Student: The target is anti-sigma F factor from Bacillales: MKNKMQLQFTARSRNESFARVRVAAFVAQLDPTLDELTGNQTVVSEAVTNAIIHGYEENPDGMVYVSAAICDDGTVEITVRDEGKGIADIEEARQPSFTTKPELERAGMGFTIMENFMDDVEIQSQQESGTIIRLKKHLALKNALCN

The starting antibody Fv is: VH: QVQLQQSGPGLVKPSGTLSLTCAVSGASISSYARWSWVRQSPGRGLEWIGGIRYTGSTLYSPSLKSRVTMSVDQPKNQFSLHLTSVTAADTAVYYCARYQGSYHYWGQGTLVTVSS VL: DIQLTQSPSSLSVSVGDRVTITCRASQANEFFLAWYQQKPGKAPKLLLYAADTLESGVPSRFSGSGSGTDFTLTISSLQPEDFATYYCQHLFGPHFFGGGTKVEIK

The two are predicted to dock like this:
């Protein structure tokens, strides 16, 4: 049985730090290294900021859904979902040159950061359906128990 | 508490237009939800028709897309469904519903019969 | 577009039975999967969202599980008020419903 948590909150910028801290405290149960915990906080910040800014733009009434699951074998899975406008071209959004677009789209800027810190990044998105980002990391644990 | 109240005629002539309105109380139509319509006919289960955001952005069922339009009336806090060129196959109970994460809030349902 | 295949289409069961209803989706993510209960003449009532999260006020005898393509709704011990039709729904792209499962008295 996986140890899991879920959060949902409105798309207000101050809720980014709330989500980041809550997920970090949850992942801390696995005794991650400082670098692993900092990386976790960075990717949660990027994924939640993308939902707030890219997904919902100027509408703070949108909902952001965050889940996290941890296993004593060191597996961490984090999911961030929105129901906002979606990303029409995920391949373009993931390319390094995406950040040179005139408006500097935040969704494109955050994906490289997420891929640098996580072992796996999956993105599902469709216009008018929203976006879900799933992030996986295997921590370097000394003892692994899944309870 | 969000409540959805439906109104509109329960009888529509073949080839006519089915028109229904859903009044929203306890929430603003301008919230970031998709204001949606679902129907259910005796020979079918639940069928998603589509929904609209307050911005005018729509998402419609592919099978109904050519005959469906939806609109929002922000001053009245209402949204509406229009289905054109109706036939007997469009006879159903029509529900409005609010989508945000899921469909938690539903209208009371309106039976619309397509008959001469 | 995502296809939802719900099975069985009907069940004949007794009070106290364990009921399992399946929903198979061609391409699904558990975070978009919802389950509804509908009684005759009533609007659908949300039971679960995100595959396994109980909606507020839903009895704990209802549970959901699954990921990938296969999802289940379980009623651990059927009560008289649970005789109804149950629907799954996937909320990505078009919000299609499954075909429904009617749970009726044996």
């Amino acid at each position: 049985m996986k140890n899991k948590m879920q959060l949902q909150f409105t798309a207000r910028s101050r809720n980014e730090s709330f989500a980041r801290v809550r997920v970090a405290a949850f992942v801390a149960q696995l005794d991650p290294t400082l670098d692993e915990l900092t990386g976790n906080q960075t990717v949660v910040s990027e994924a939640v900021t993308n939902a707030i800014i890219h997904g919902y733009e100027e509408n703070p009434d949108g909902m952001v859904y965050v889940s996290a699951a941890i296993c004593d074998d060191g597996t961490v899975e984090i999911t961030v979902r929105d129901e906002g406008k979606g990303i029409a071209d995920i391949e373009e959004a993931r390319q390094p040159s995406f950040t040179t677009k005139p408006e500097l789209e935040r969704a494109g800027m955050g994906f490289t950061i997420m891929e640098n810190f996580m072992d796996d990044v999956e993105i599902q998105s469709q216009q008018e359906s929203g976006t879900i980002i799933r992030l996986k990391k295997h921590l370097a644990l000394k003892n692994a128990l899944c309870n | 508490q969000v409540q959805l109240q439906q109104s509109g005629p329960g009888l529509v002539k073949p080839s006519g237009t089915l028109s229904l309105t859903c009044a929203v109380s306890g929430a603003s139509i301008s919230s970031y939800a998709r204001w949606s319509w679902v129907r259910q006919s005796p020979g079918r289960g639940l069928e998603w028709i589509g929904g609209i955001r307050y911005t005018g952005s729509t998402l419609y069922s592919p099978s109904l897309k050519s005959r469906v339009t939806m609109s929002v009336d922000q001053p009245k806090n209402q949204f509406s469904l229009h289905l054109t060129s109706v036939t007997a196959a469009d006879t159903a109970v029509y529900y409005c519903a609010r989508y945000q994460g899921s469909y938690h809030y539903w209208g009371q349902g309106t039976l619309v019969t397509v008959s001469s | 577009d995502i296809q939802l295949t719900q099975s069985p289409s009907s069940l004949s069961v007794s009070v106290g039975d364990r009921v399992t209803i399946t929903c198979r989706a061609s391409q699904a993510n558990e975070f978009f999967l919802a389950w509804y209960q509908q009684k005759p003449g009533k609007a659908p009532k949300l039971l679960l969202y995100a595959a396994d999260t109980l909606e507020s006020g839903v009895p704990s005898r209802f549970s959901g599980s699954g990921s990938g393509t296969d999802f289940t709704l379980t009623i651990s011990s059927l009560q008289p008020e649970d005789f109804a039709t149950y629907y799954c729904q996937h909320l990505f792209g078009p919000h299609f419903f499954g075909g429904g499962t009617k749970v009726e008295i044996k």

Where do they meet?

Tutor: The site spans the target's Gly55 to Asp61, Arg81 to Lys85, and Gln124 to Arg134, with neighboring strands. All structures and outcomes here are computed, not measured. Numbering is sequential along each chain; binder residues are marked VH or VL, and unmarked ones are the target's.

Student: What about isoleucine in place of VL Thr53 and tyrosine in place of VL Gly93?

Tutor: The threonine, in CDR-L2, hydrogen-bonds to Gln6; the glycine's backbone, in CDR-L3, bonds to Ser129. This candidate underperforms the start badly in silico, with no reliable binding pose. A ring may crowd the glycine's spot, though either mutation could be responsible.

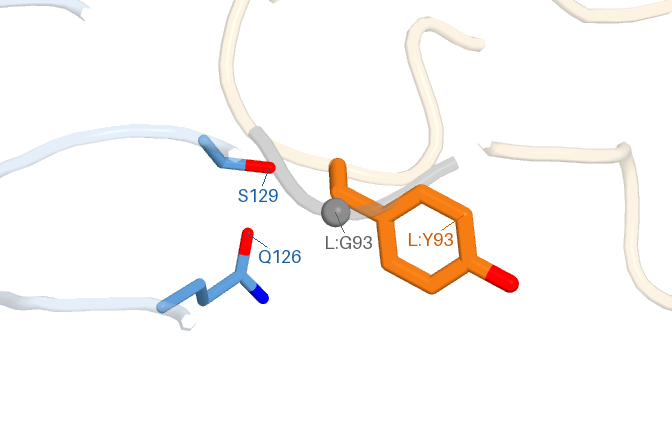
Tyrosine in place of VL Gly93 near Gln126 and Ser129, with old side chains gray, new ones orange and target residues blue. Here and below, any dashes link polar atoms that lie close in one sampled model; the text follows the consensus of the predictions, so the two can differ.

Student: And lysine in place of VH Leu59, with alanine in place of VL Phe31?

Tutor: The leucine grazes Glu128 and Ser129, while the CDR-L1 phenylalanine rests on Ser67, Thr79 and Ile132. In silico, the pair underperforms by far and finds no convincing placement. Alanine may leave that strand surface uncovered.

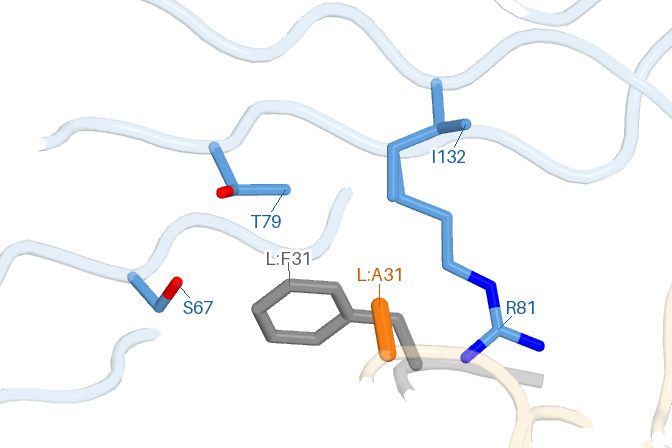
Alanine in place of VL Phe31, with Ser67, Thr79, Arg81 and Ile132.

Student: Suppose we put isoleucine in place of VH Tyr32 and valine in place of VH Tyr54?

Tutor: VH Tyr32, in CDR-H1, lies against Tyr56, Asn59, Asp61, Gly62 and Gly84; VH Tyr54 hydrogen-bonds to Asn59. The candidate underperforms heavily in silico, its pose uncertain. Both replacements lack the flat ring and hydroxyl that probably suit these polar loops.

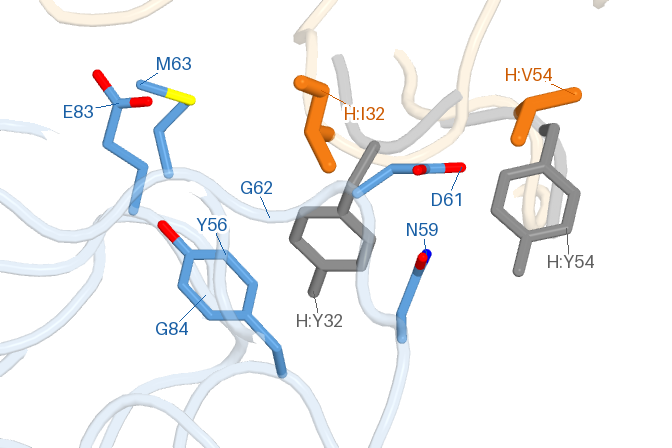
Isoleucine in place of VH Tyr32 and valine in place of VH Tyr54, near Tyr56 and Asn59.

Student: How about phenylalanine in place of VH Tyr32, plus arginine in place of VH Ser57?

Tutor: The tyrosine covers those loops, and the CDR-H2 serine hydrogen-bonds to Glu128. Together the mutations underperform sharply in silico. No dependable pose emerges, and this pairing cannot separate the missing hydroxyl from the added charge.

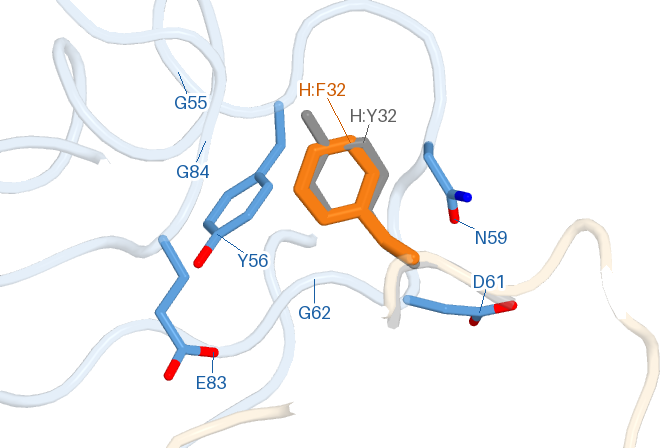
Phenylalanine in place of VH Tyr32, near Tyr56, Asn59 and Gly84.

Student: What of proline in place of both VL Phe92 and VL Gly93?

Tutor: The phenylalanine lies along Gln124, Ser125, Gln126 and Ser129, beside the glycine's backbone bond. This underperforms severely in silico, without a credible pose. Proline stiffens a loop and has no backbone NH, which plausibly spoils the fit around Ser129.

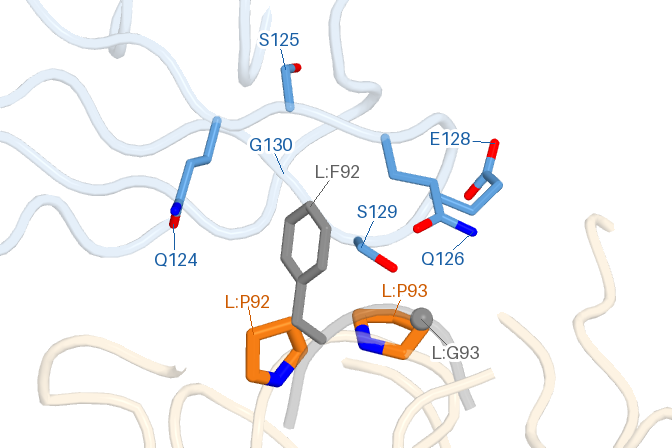
Proline in place of VL Phe92 and VL Gly93, overlaid on the baseline pose near Gln126 and Ser129.

Student: And phenylalanine in place of VH Arg34, with glutamine in place of VL Glu55?

Tutor: The arginine forms a salt bridge with Glu128 and bonds to its backbone; the glutamate has no lasting contact. The candidate outperforms the start in silico, and both mutations enter the baseline. Neither new residue touches the target steadily, and VH Tyr32 leaves Gly62, but VH Arg53 gains a bond to Glu128's backbone. It may take over the lost arginine's role.

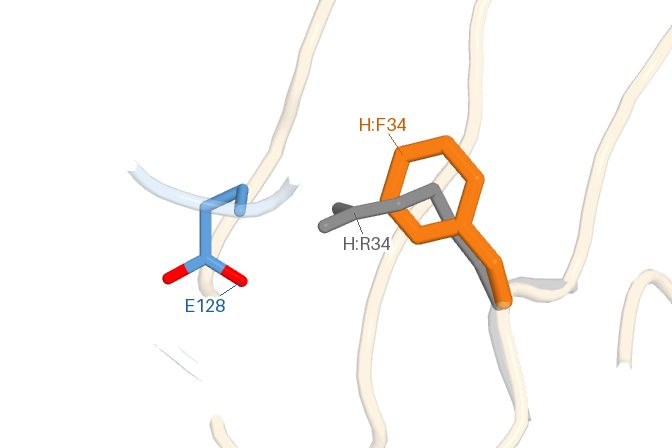
Phenylalanine in place of VH Arg34, beside Glu128.

Student: Next, threonine in place of VH Tyr99, aspartate in place of VH Gly101, and phenylalanine in place of VL Gly93?

Tutor: Both CDR-H3 residues hydrogen-bond to Glu83, and VL Gly93 bonds to Ser129. In silico the trio greatly underperforms the baseline, yielding no trustworthy pose. Aspartate beside Glu83 could be repelled, and both glycine positions may lack room.

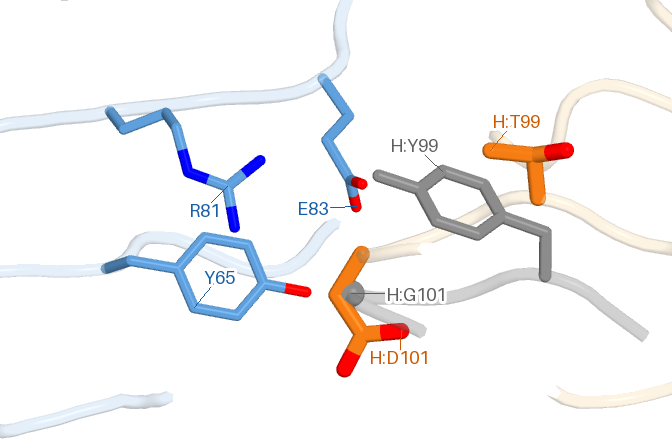
Aspartate in place of VH Gly101 and threonine in place of VH Tyr99, with Tyr65, Arg81 and Glu83.

Student: What about arginine in place of VH Ser57, now with aspartate in place of VL Thr53?

Tutor: The serine bonds to Glu128, and the threonine only brushes Gln6. This pair outperforms the baseline in silico and is carried forward. The arginine forms salt bridges with Glu57 and Glu128 and leans on Lys85; the aspartate makes no stable contact. VH Tyr32 gains a backbone partner in Gly55, while VH Arg53, VH Tyr54 and VL Phe32 lose contacts. A long cation likely suits these acids, suggesting the earlier arginine candidate suffered from its tyrosine mutation or different baseline.

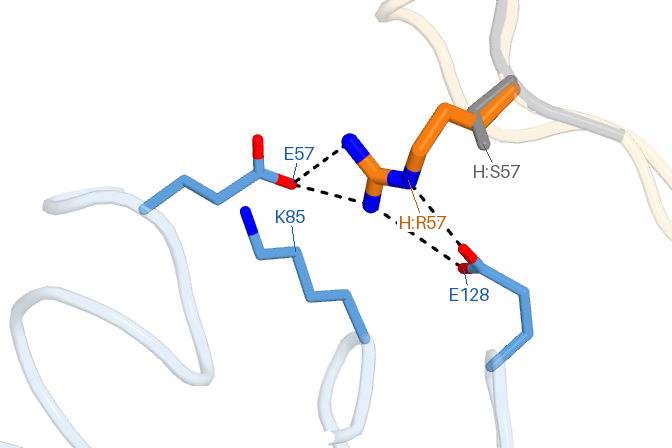
Arginine in place of VH Ser57, with Glu57, Lys85 and Glu128, the old binder overlaid on the new pose.

Student: And leucine in place of VH Phe34, with serine in place of VH Arg57?

Tutor: In this baseline the phenylalanine rests against Glu128, and the arginine bridges both glutamates. The candidate underperforms in silico. Leucine makes no steady contact, serine merely sits against Glu128, and VH Tyr32 loses its bonds to Gly55 and Lys85. Renewed contacts with Glu83 apparently cannot offset these losses and the missing salt bridges.

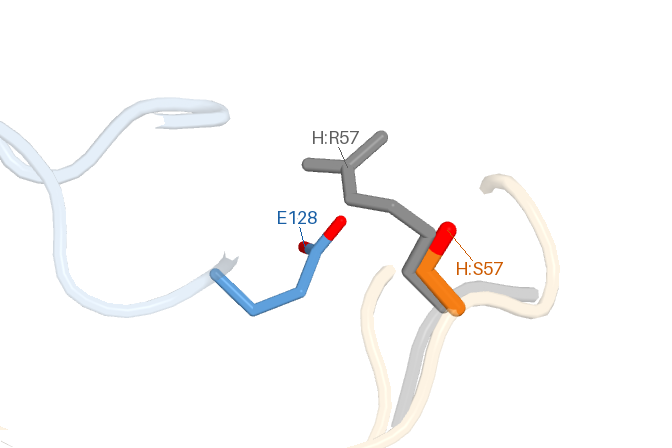
Serine in place of VH Arg57 near Glu128, the old binder overlaid on the new pose.

Student: Consider arginine in place of VH Tyr32 and glutamate in place of VL Leu91.

Tutor: The tyrosine bonds to the Gly55 and Lys85 backbones while covering Tyr56, Asn59 and Gly84; the leucine's backbone bonds to Ser129. These underperform by a wide margin in silico, with the pose unresolved. Flexible arginine may not substitute for the ring, and glutamate adds charge near an acidic loop.

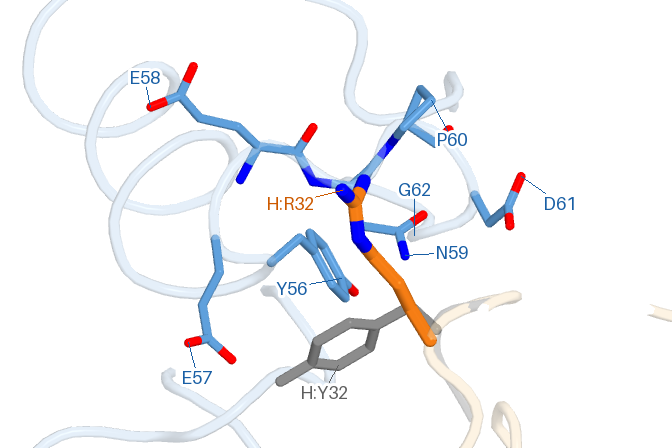
Arginine in place of VH Tyr32, overlaid on the baseline pose near Tyr56, Glu57 and Asp61.

Student: What about phenylalanine in place of VH Tyr32, with glycine in place of VL Asn29?

Tutor: The tyrosine holds those backbone bonds; the asparagine skims Gln124, Ile132 and Arg134. In silico this underperforms drastically, lacking a believable pose. Both phenylalanine candidates implicate the tyrosine hydroxyl, though neither isolates it, and glycine could loosen CDR-L1.

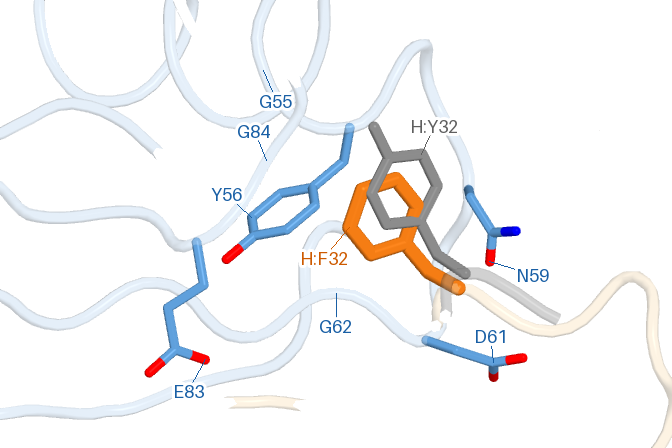
Phenylalanine in place of VH Tyr32, with Gly55, Tyr56 and Asn59.

Student: And asparagine in place of VH Ser30, plus threonine in place of VH Leu59?

Tutor: The serine's backbone bonds to Asn59, and the leucine now packs against Glu128. The result underperforms in silico. Asparagine keeps the backbone bond, but threonine hardly reaches Gln127 and Glu128. Thinner packing may be the cost, despite added hydrogen bonds to Glu83 and Asn59.

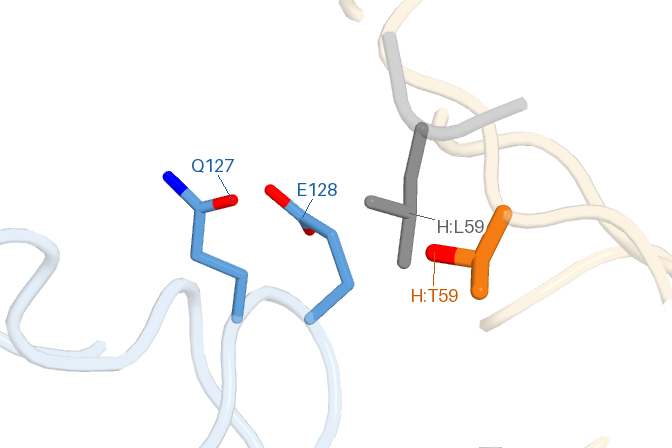
Threonine in place of VH Leu59, near Gln127 and Glu128.

Student: How does asparagine in place of VH Leu59 fare with methionine in place of VH Gln100?

Tutor: The leucine sits on Glu128, and the glutamine lightly touches Asp61. The candidate underperforms steeply in silico, and its placement is unreliable. Asparagine may cover Glu128 less well, while methionine gives up a polar group near Asp61.

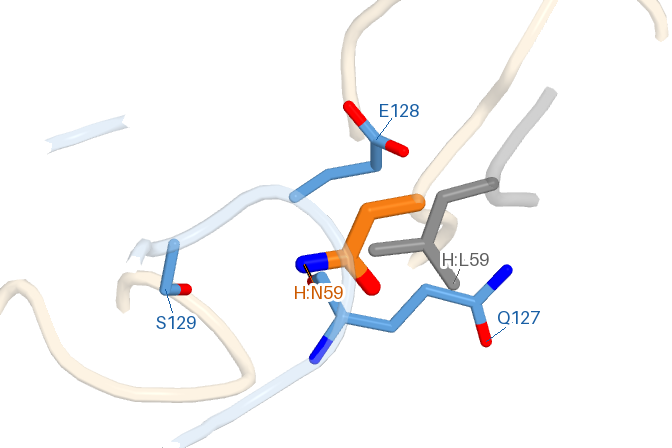
Asparagine in place of VH Leu59, with Gln127, Glu128 and Ser129.

Student: What about isoleucine in place of VH Tyr32 and arginine in place of VL Phe31?

Tutor: The tyrosine bonds to Gly55 and Lys85; the phenylalanine now covers Arg81 and Ile132. In silico, they underperform by a long way. Isoleucine packs against Tyr56, Asn59, Asp61 and Gly62 without those bonds, and arginine makes no lasting contact, perhaps repelled by Arg81. Gains elsewhere, including a salt bridge from VL Glu30 to Arg134, evidently fall short.

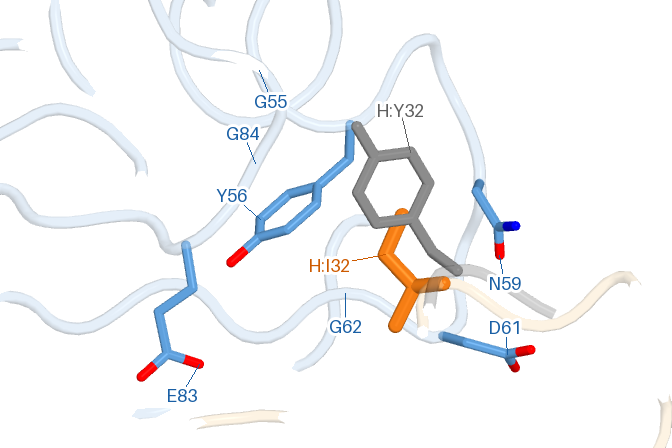
Isoleucine in place of VH Tyr32, near Tyr56, Asn59 and Asp61.

Student: And aspartate in place of VH Ser31, with arginine in place of VH Tyr32?

Tutor: The serine brushes Asn59 and Asp61, beside the tyrosine's packing and backbone bonds. This candidate also underperforms badly in silico, with no settled pose. Losing the ring may be compounded by putting an acid near Asp61.

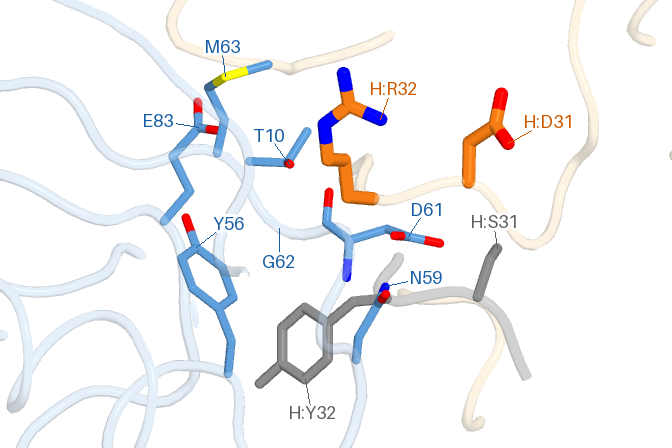
Arginine in place of VH Tyr32 and aspartate in place of VH Ser31, near Asn59 and Asp61.

Student: Suppose we use arginine in place of VH Leu59 and tryptophan in place of VL Phe31?

Tutor: The leucine contacts Glu128; the phenylalanine contacts Arg81 and Ile132. The combination underperforms enormously in silico and has no convincing pose. Both larger side chains may fit poorly, even with arginine near an acid.

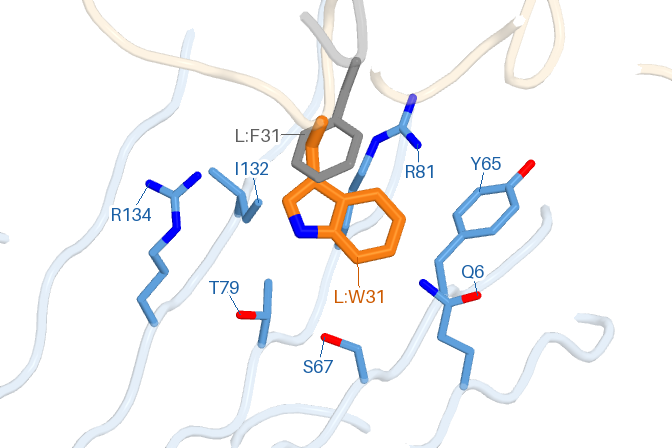
Tryptophan in place of VL Phe31, with Thr79, Arg81 and Ile132.

Student: What about alanine in place of VH Thr58, glutamate in place of VH Tyr103, and phenylalanine in place of VL Leu91?

Tutor: Only the leucine has a steady contact, through its backbone to Ser129. The trio outperforms the baseline in silico and is kept. Phenylalanine preserves that bond; the other two remain off the target. VH Arg53 gains contacts with Glu83 and Glu128, and VH Tyr32 trades its Lys85 bond for packing on Glu57. The benefit seems indirect, and the contacts single out no mutation.

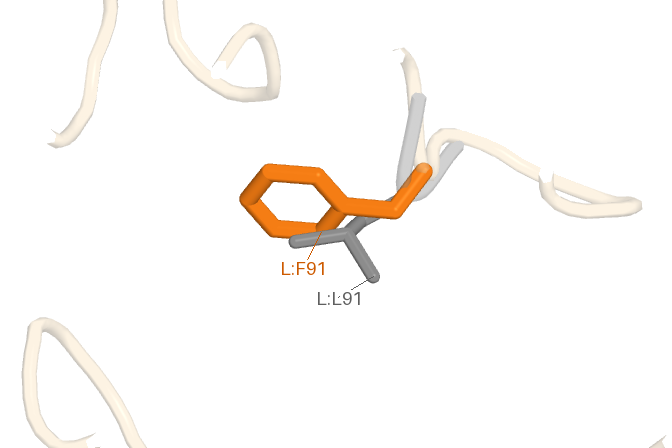
Phenylalanine in place of VL Leu91, with no target residue close enough to draw.

Student: Which design is best overall?

Tutor: That last candidate, which far outperforms the start in silico and has a confidently predicted interface: VH: QVQLQQSGPGLVKPSGTLSLTCAVSGASISSYAFWSWVRQSPGRGLEWIGGIRYTGRALYSPSLKSRVTMSVDQPKNQFSLHLTSVTAADTAVYYCARYQGSEHYWGQGTLVTVSS VL: DIQLTQSPSSLSVSVGDRVTITCRASQANEFFLAWYQQKPGKAPKLLLYAADDLQSGVPSRFSGSGSGTDFTLTISSLQPEDFATYYCQHFFGPHFFGGGTKVEIK

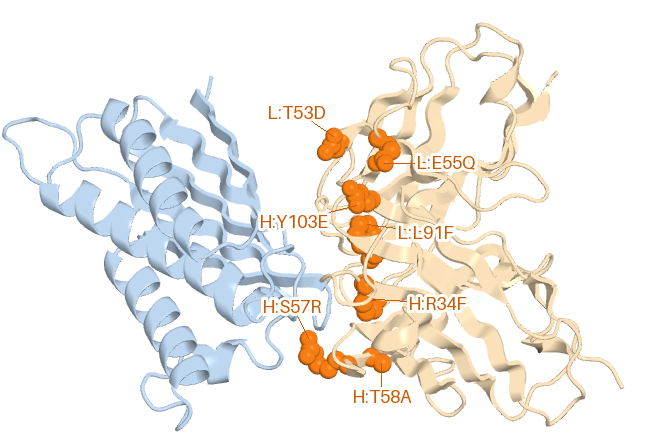
The final complex, target pale blue and binder pale orange, with side chains changed from the start as orange spheres.

Student: So what does this target want?

Tutor: The predictions favor VH Tyr32's ring and hydroxyl against the Tyr56 to Asp61 stretch, with VH Arg53 and VH Arg57 meeting the acidic patch of Glu57, Glu83 and Glu128. VH Phe34 and VH Leu59 provide nonpolar bulk near Glu128. VL Phe31 and VL Phe32 cover Ile132, VL Phe92 lies along Gln124 to Gln126, and the backbones of VL Phe91 and VL Gly93 hold Ser129.

They disfavor replacing VH Tyr32 or VL Phe31, polar residues at VH 59, rings or proline at VL 93, and acids beside Asp61 or Glu83. Since mutations always come in groups here, each single-position preference remains an inference.